Mutations in a minibinder against a Zf-HC2 domain-containing protein

The target is a Zf-HC2 domain-containing protein from the Terrabacteria group.

Target sequence: MSCQEVVELLSAYLDGELDPFTLERVEAHLAGCDGCTMVLEEFRETIRLSGGLTVEQVDETQRRTLLEAFRNWRAGS

Starting binder: QNYEIEAGKFIKEQFNNILKKYGIELVDISPEELFSGKNGEAKLLRKVLIKLFKAKISKEEKKEIKKKALEILAIFREIEKELQ

Structure prediction before any mutation:
Amino acid sequence: MSCQEVVELLSAYLDGELDPFTLERVEAHLAGCDGCTMVLEEFRETIRLSGGLTVEQVDETQRRTLLEAFRNWRAGS
Amino acid sequence: QNYEIEAGKFIKEQFNNILKKYGIELVDISPEELFSGKNGEAKLLRKVLIKLFKAKISKEEKKEIKKKALEILAIFREIEKELQ
């Protein structure tokens, strides 16, 4: 399997959604590929950070802009 | 609910608008996939990270996009609270 093929499967890998045949091939690749292992760790770290993020940590102007954009998007749709 | 589907479409559009500014291939995730199970937000983030992995842009630009993506998710959670 290529690195690009494996990277595209890493989300399903983390969620336990791969069939056993594909899972074995992905795990074999990760054992031999530092690049894909680094991407997997980046996925884990980014998800961990997102779990701790609060709206108070977002710039107030950006928060208001996005909320207004959503409300306008709904009203115009 | 239809409101959740609309919120998901809006959030997907915000991520794609950020990616478009940097010439990056847009993310494709369905609202159903976004709200399926416990990990919809994680799936969206992972799709963005895959696009950043493939993108020919600087590390600083990748950091900027990741920061914006996390900020959008924080707002998405506030929208979800309004849905209850």

All structures and binding outcomes here are predictions from a modeled interface, not measurements.

The first mutant, R46F+K54R+I75F, is predicted to be deleterious relative to the starting binder, which remains the baseline. Binder R46 hydrogen-bonds to target S11 and forms a salt bridge with D15, neither of which a phenylalanine side chain can do. Binder K54 pairs with target E8, and binder I75 rests against target R63, L66 and L67. The mutant cannot be placed reliably, so its contacts are unknown.

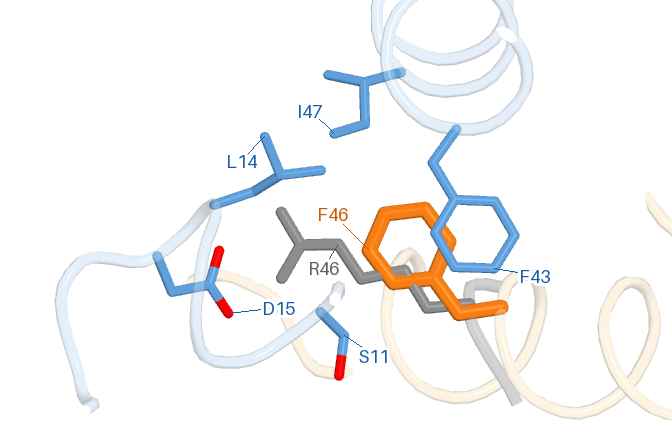
R46F beside target S11, L14, D15, F43 and I47, with the old side chain gray, the new one orange and target residues blue. The close-ups each come from a single predicted structure, whose polar contacts are dashed; the text follows the consensus of the predictions, so the two can differ.

R46E+K54F+A74V is expected to help and becomes the baseline. Binder E46 keeps a hydrogen bond to target S11 but puts a negative charge near D15, which now pairs with binder K43. Binder F54 gives up the salt bridge to lie across target Q4, V7 and E8, while binder V74 reaches beyond target L53 to V55 and V58. The added nonpolar contact may outweigh the lost charge pairs, though no mutation is tested alone.

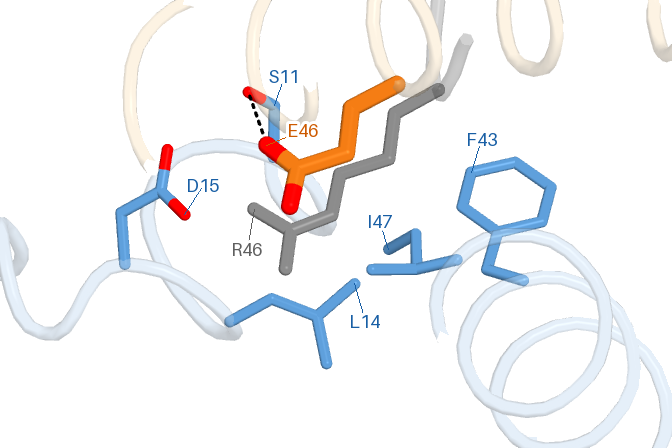
R46E with target S11, L14, D15, F43 and I47.

With E6Q+R77L, the binder is much less likely to bind, by the model, and no dependable complex emerges. In the baseline, binder E6 forms a salt bridge with target R74, and binder R77 hydrogen-bonds to the backbone of target S50 and L53. Glutamine lacks the charge for the first interaction and leucine the donors for the second.

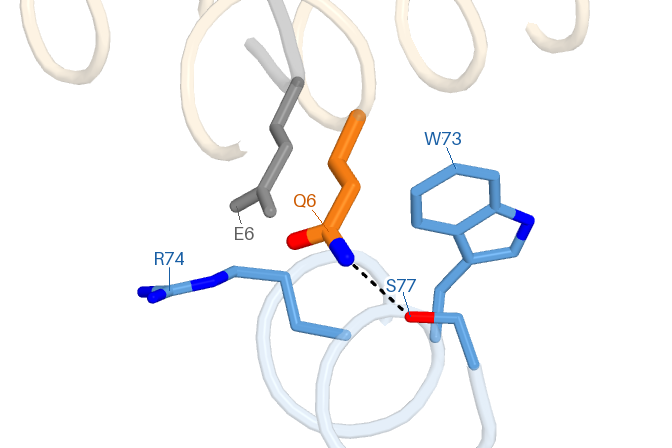
E6Q with target W73, R74 and S77.

E46D+K66F+L70T is predicted to be strongly deleterious, and its position on the target is uncertain. The shorter aspartate at binder 46 may not reach target S11. Phenylalanine cannot keep binder K66's salt bridge to target E42, and threonine offers less nonpolar surface than binder L70 presents to target S50 and L53.

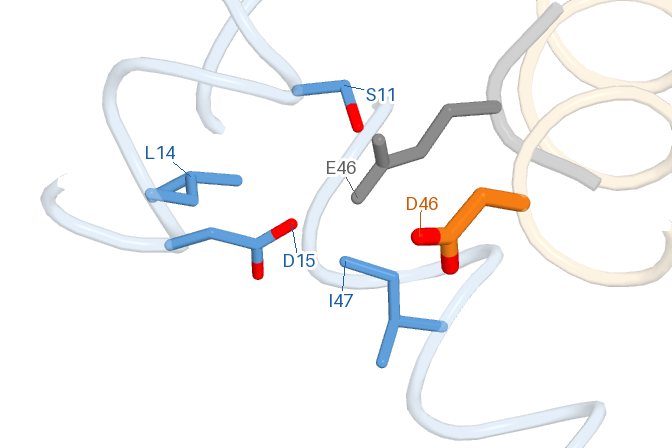
E46D with target S11, L14, D15 and I47.

F10W+E46P+L49H is expected to hurt badly, leaving no trustworthy structure. Binder F10 sits against target A69, F70 and W73, where tryptophan may be too large. Proline at 46 risks distorting the binder's third helix, and histidine brings polarity to where binder L49 meets target F43 and T46.

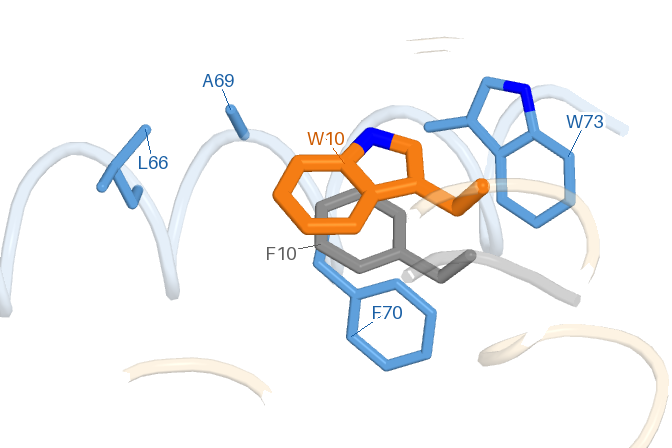
F10W with target L66, A69, F70 and W73.

For F10I+F54K+V74A, the prediction is strongly deleterious, with the binding mode unresolved. This mutant undoes two carried mutations, shrinking the nonpolar surface offered to target V7, V55 and V58. It also removes the binder's ring beside target F70 and W73, so the reversions cannot be judged separately.

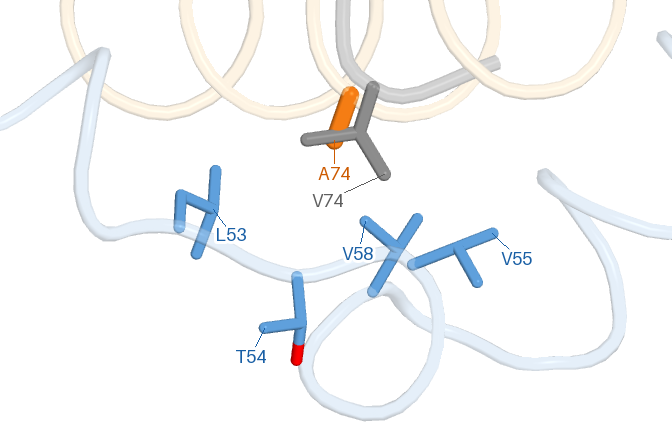
V74A with target L53, T54, V55 and V58.

A42G+I75Y makes binding far less likely, by the model, which finds no convincing placement. Binder A42 only grazes target I47, but glycine can destabilize a helix. Tyrosine at binder 75, like phenylalanine earlier, may be too bulky for the space by target R63, L66 and L67.

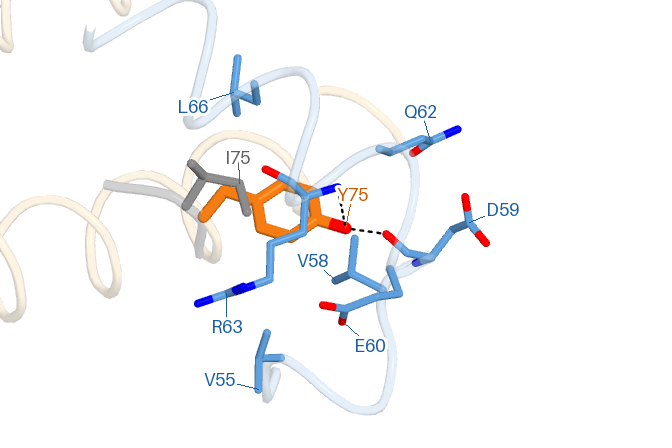
I75Y with target V55, V58, D59, E60, Q62, R63 and L66.

F10H+F53Y is predicted to be neutral and is not carried forward. Binder H10 stays against target F70 and W73 but loses A69, suggesting that a flat ring of similar size can stand in for phenylalanine. Binder Y53 meets target V7 and V39 just as F53 does. Elsewhere, salt bridges to target R74 and R63 disappear, while binder I72 and V74 pick up target L66 and T54.

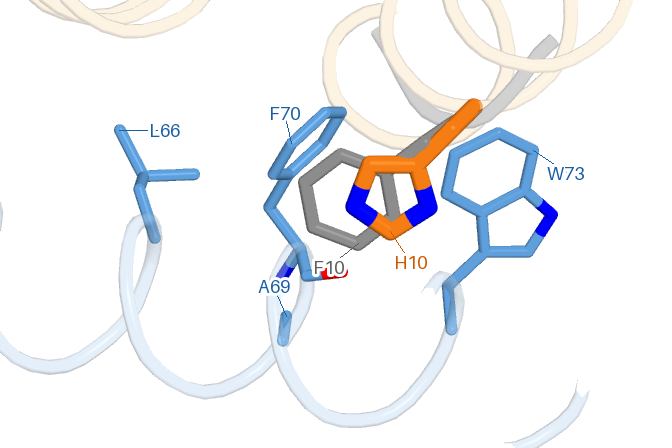
F10H with target L66, A69, F70 and W73.

E13I+F53Y+I75V is predicted to be beneficial and becomes the baseline. At binder 13, a hydrogen bond to target W73 gives way to nonpolar contact, which plausibly suits the broad indole ring. Binder Y53 keeps target V7 and V39, and the smaller binder V75 still reaches target R63, L66 and L67. The contacts do not reveal which mutation matters most.

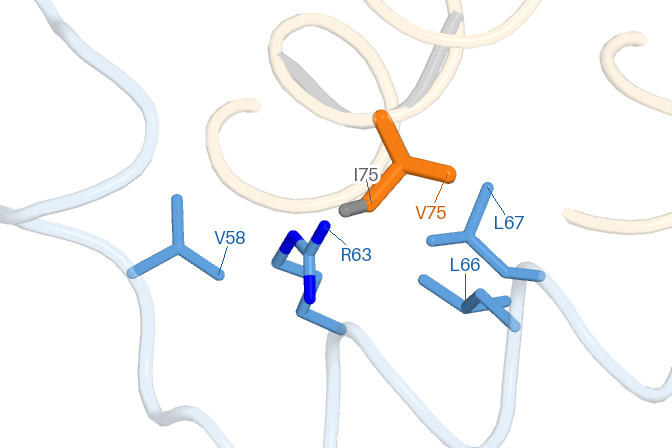
I75V with target V58, R63, L66 and L67.

I50V+K66Y+E78I is expected to hurt. Binder I50 rests on target E8 and F43, whereas the shorter valine only brushes that area. Binder Y66 trades the salt bridge to target E42 for contact with T46 and a hydrogen bond to S50. Binder I78 stays against target R63 and L67 but cannot pair with the arginine's charge. The links from binder K43 and E46 to target D15 and S11 also weaken, so a looser third helix may contribute.

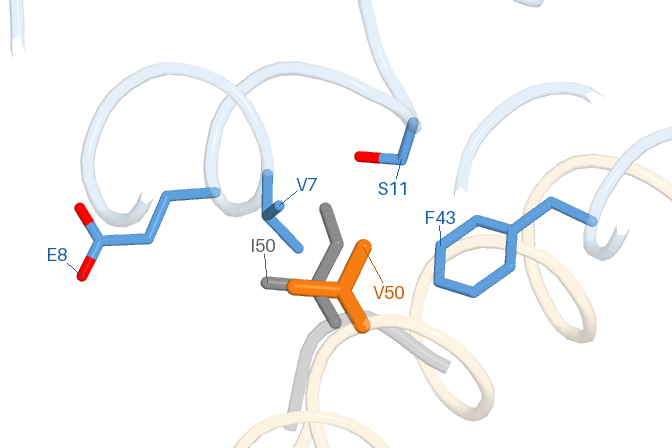
I50V with target V7, E8, S11 and F43.

F10L+I72F is much less likely to bind, by the model, and yields no credible arrangement. Leucine removes the binder's ring from target A69, F70 and W73, while phenylalanine adds bulk where binder I72 meets target L66. Either could be responsible.

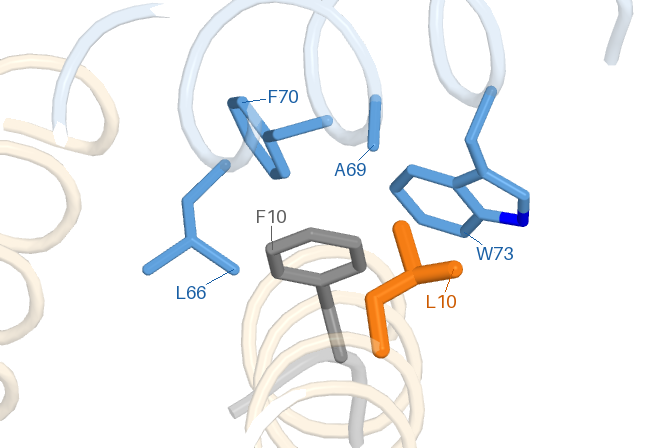
F10L with target L66, A69, F70 and W73.

The model expects L70I+E78S to help, and it becomes the baseline. Binder I70 keeps target S50 but loses L53, and binder S78 has no lasting contact in place of glutamate's with target R63 and L67. Nearby, binder V74 gains target T54, and binder E82 is now the partner of target R63. The local losses do not explain the improvement.

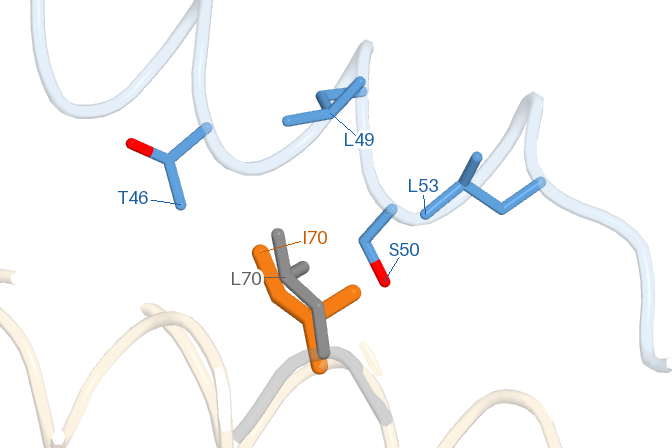
L70I with target T46, L49, S50 and L53.

A7L+K43E is predicted to be deleterious. Leucine at binder 7 turns a glancing contact with target F70 into a fuller one, although binder E6 and L83 lose that ring. At binder 43, salt bridges to target D15 and E17 are replaced by a like charge near D15. Repulsion from this acidic patch is a plausible cause.

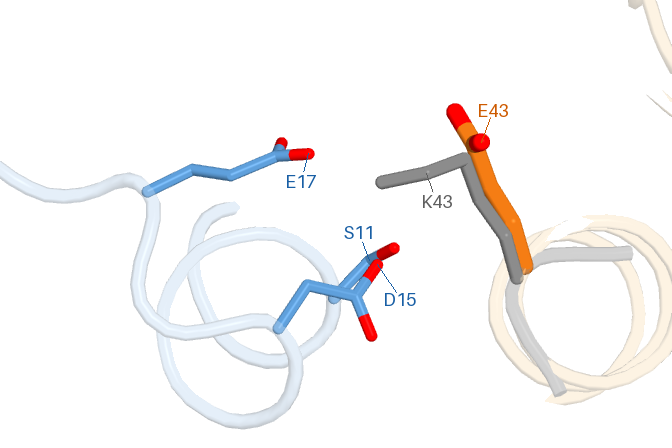
K43E with target S11, D15 and E17.

L45Y+F54Y is expected to hurt considerably. Binder 45 moves from target I47 to T46, and binder Y54 only skims target C3 and Q4, losing phenylalanine's contact with V7 and E8. Binder K43 also loses its salt bridge to target E17. The larger, more polar side chains may unseat the third helix.

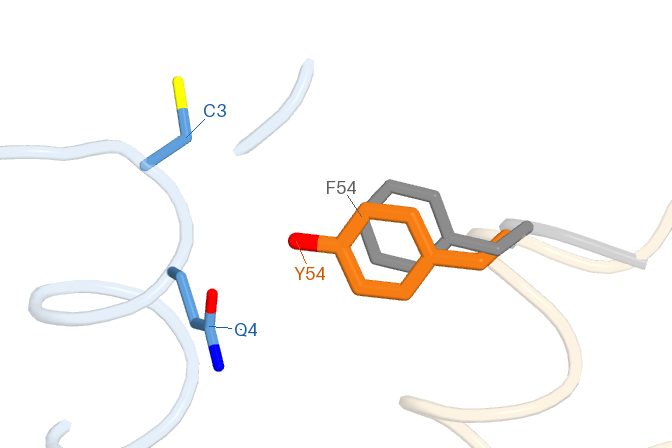
F54Y near target C3 and Q4, with the old binder overlaid on the new pose.

R77S+E82R is predicted to be strongly deleterious, and neither new side chain holds on to the target. Serine appears too short to replace binder R77's hydrogen bonds to the backbone of target S50 and L53. Binder E82 lies against target V55 and L67 and pairs with R63, which would be expected to repel an arginine.

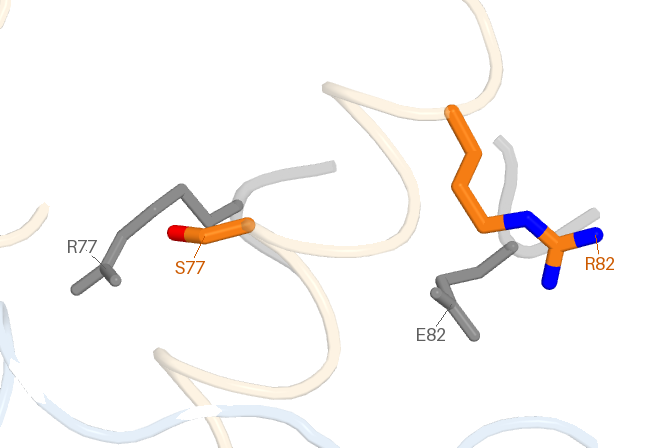
E82R and R77S, with the old binder overlaid on the new pose and no target residue near enough to draw.

E6M+E82Q leaves the binder far less likely to bind, by the model. Binder M6 touches target F70, W73 and R74 but lacks glutamate's salt bridge to R74. Binder Q82 loses target V55, L67 and R63 despite its similar shape. Both mutations remove a negative charge facing an arginine, suggesting that at least one of these pairs matters.

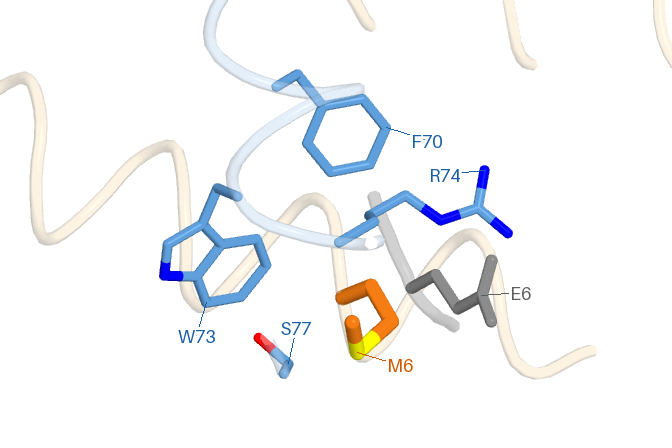
E6M with target F70, W73, R74 and S77.

Y3I+E71Q is predicted to be beneficial and becomes the baseline. Binder I3 keeps tyrosine's contact with target R74 and adds F70, while binder Q71 meets target V58 as glutamate does, without the charge. Better coverage of target F70 may account for the gain, but the two mutations are not separated.

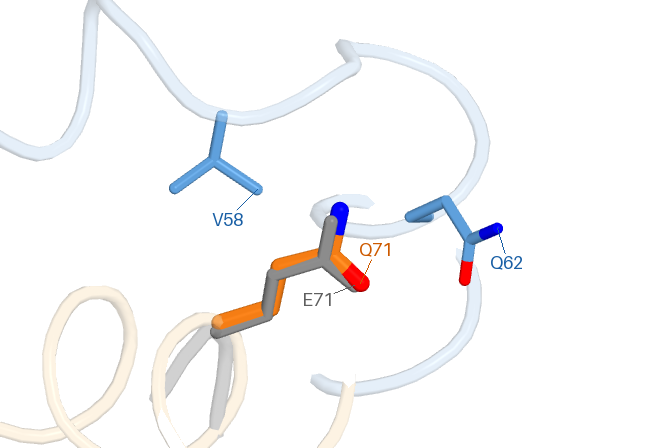
E71Q with target V58 and Q62.

This last mutant is the best overall and is predicted to be far more likely to bind than the start, with a confidently modeled interface. It carries Y3I+E13I+R46E+F53Y+K54F+L70I+E71Q+A74V+I75V+E78S.

Final binder: QNIEIEAGKFIKIQFNNILKKYGIELVDISPEELFSGKNGEAKLLEKVLIKLYFAKISKEEKKEIKKKAIQILVVFRSIEKELQ

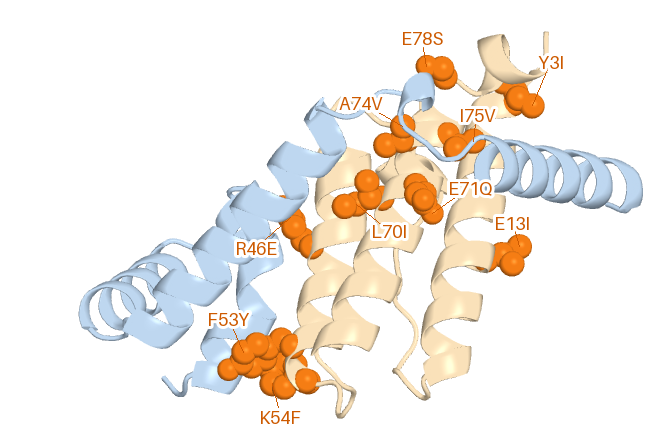
The final complex, with the target pale blue, the binder pale orange and side chains that differ from the start as orange spheres.

The predictions favor nonpolar cover for target F70 and W73, from a phenylalanine-sized ring at binder 10 and isoleucines at 3 and 13. They favor valines at binder 74 and 75 against the target surface from L53 to L67. Along the binder's third helix, L45, L49, I50, an aromatic at 53 and F54 suit the region around target V7, V39, F43 and I47.

The favored polar anchors are binder K43 facing target D15 and E17, binder E46 bonding to target S11, binder R77 reaching the target backbone at S50 and L53, and binder E6 and E82 facing target R74 and R63. The model argues against removing those anchors, placing aromatics at binder 75, or using aliphatic residues or tryptophan at binder 10. Since every mutant combines mutations, each single-position preference remains an inference.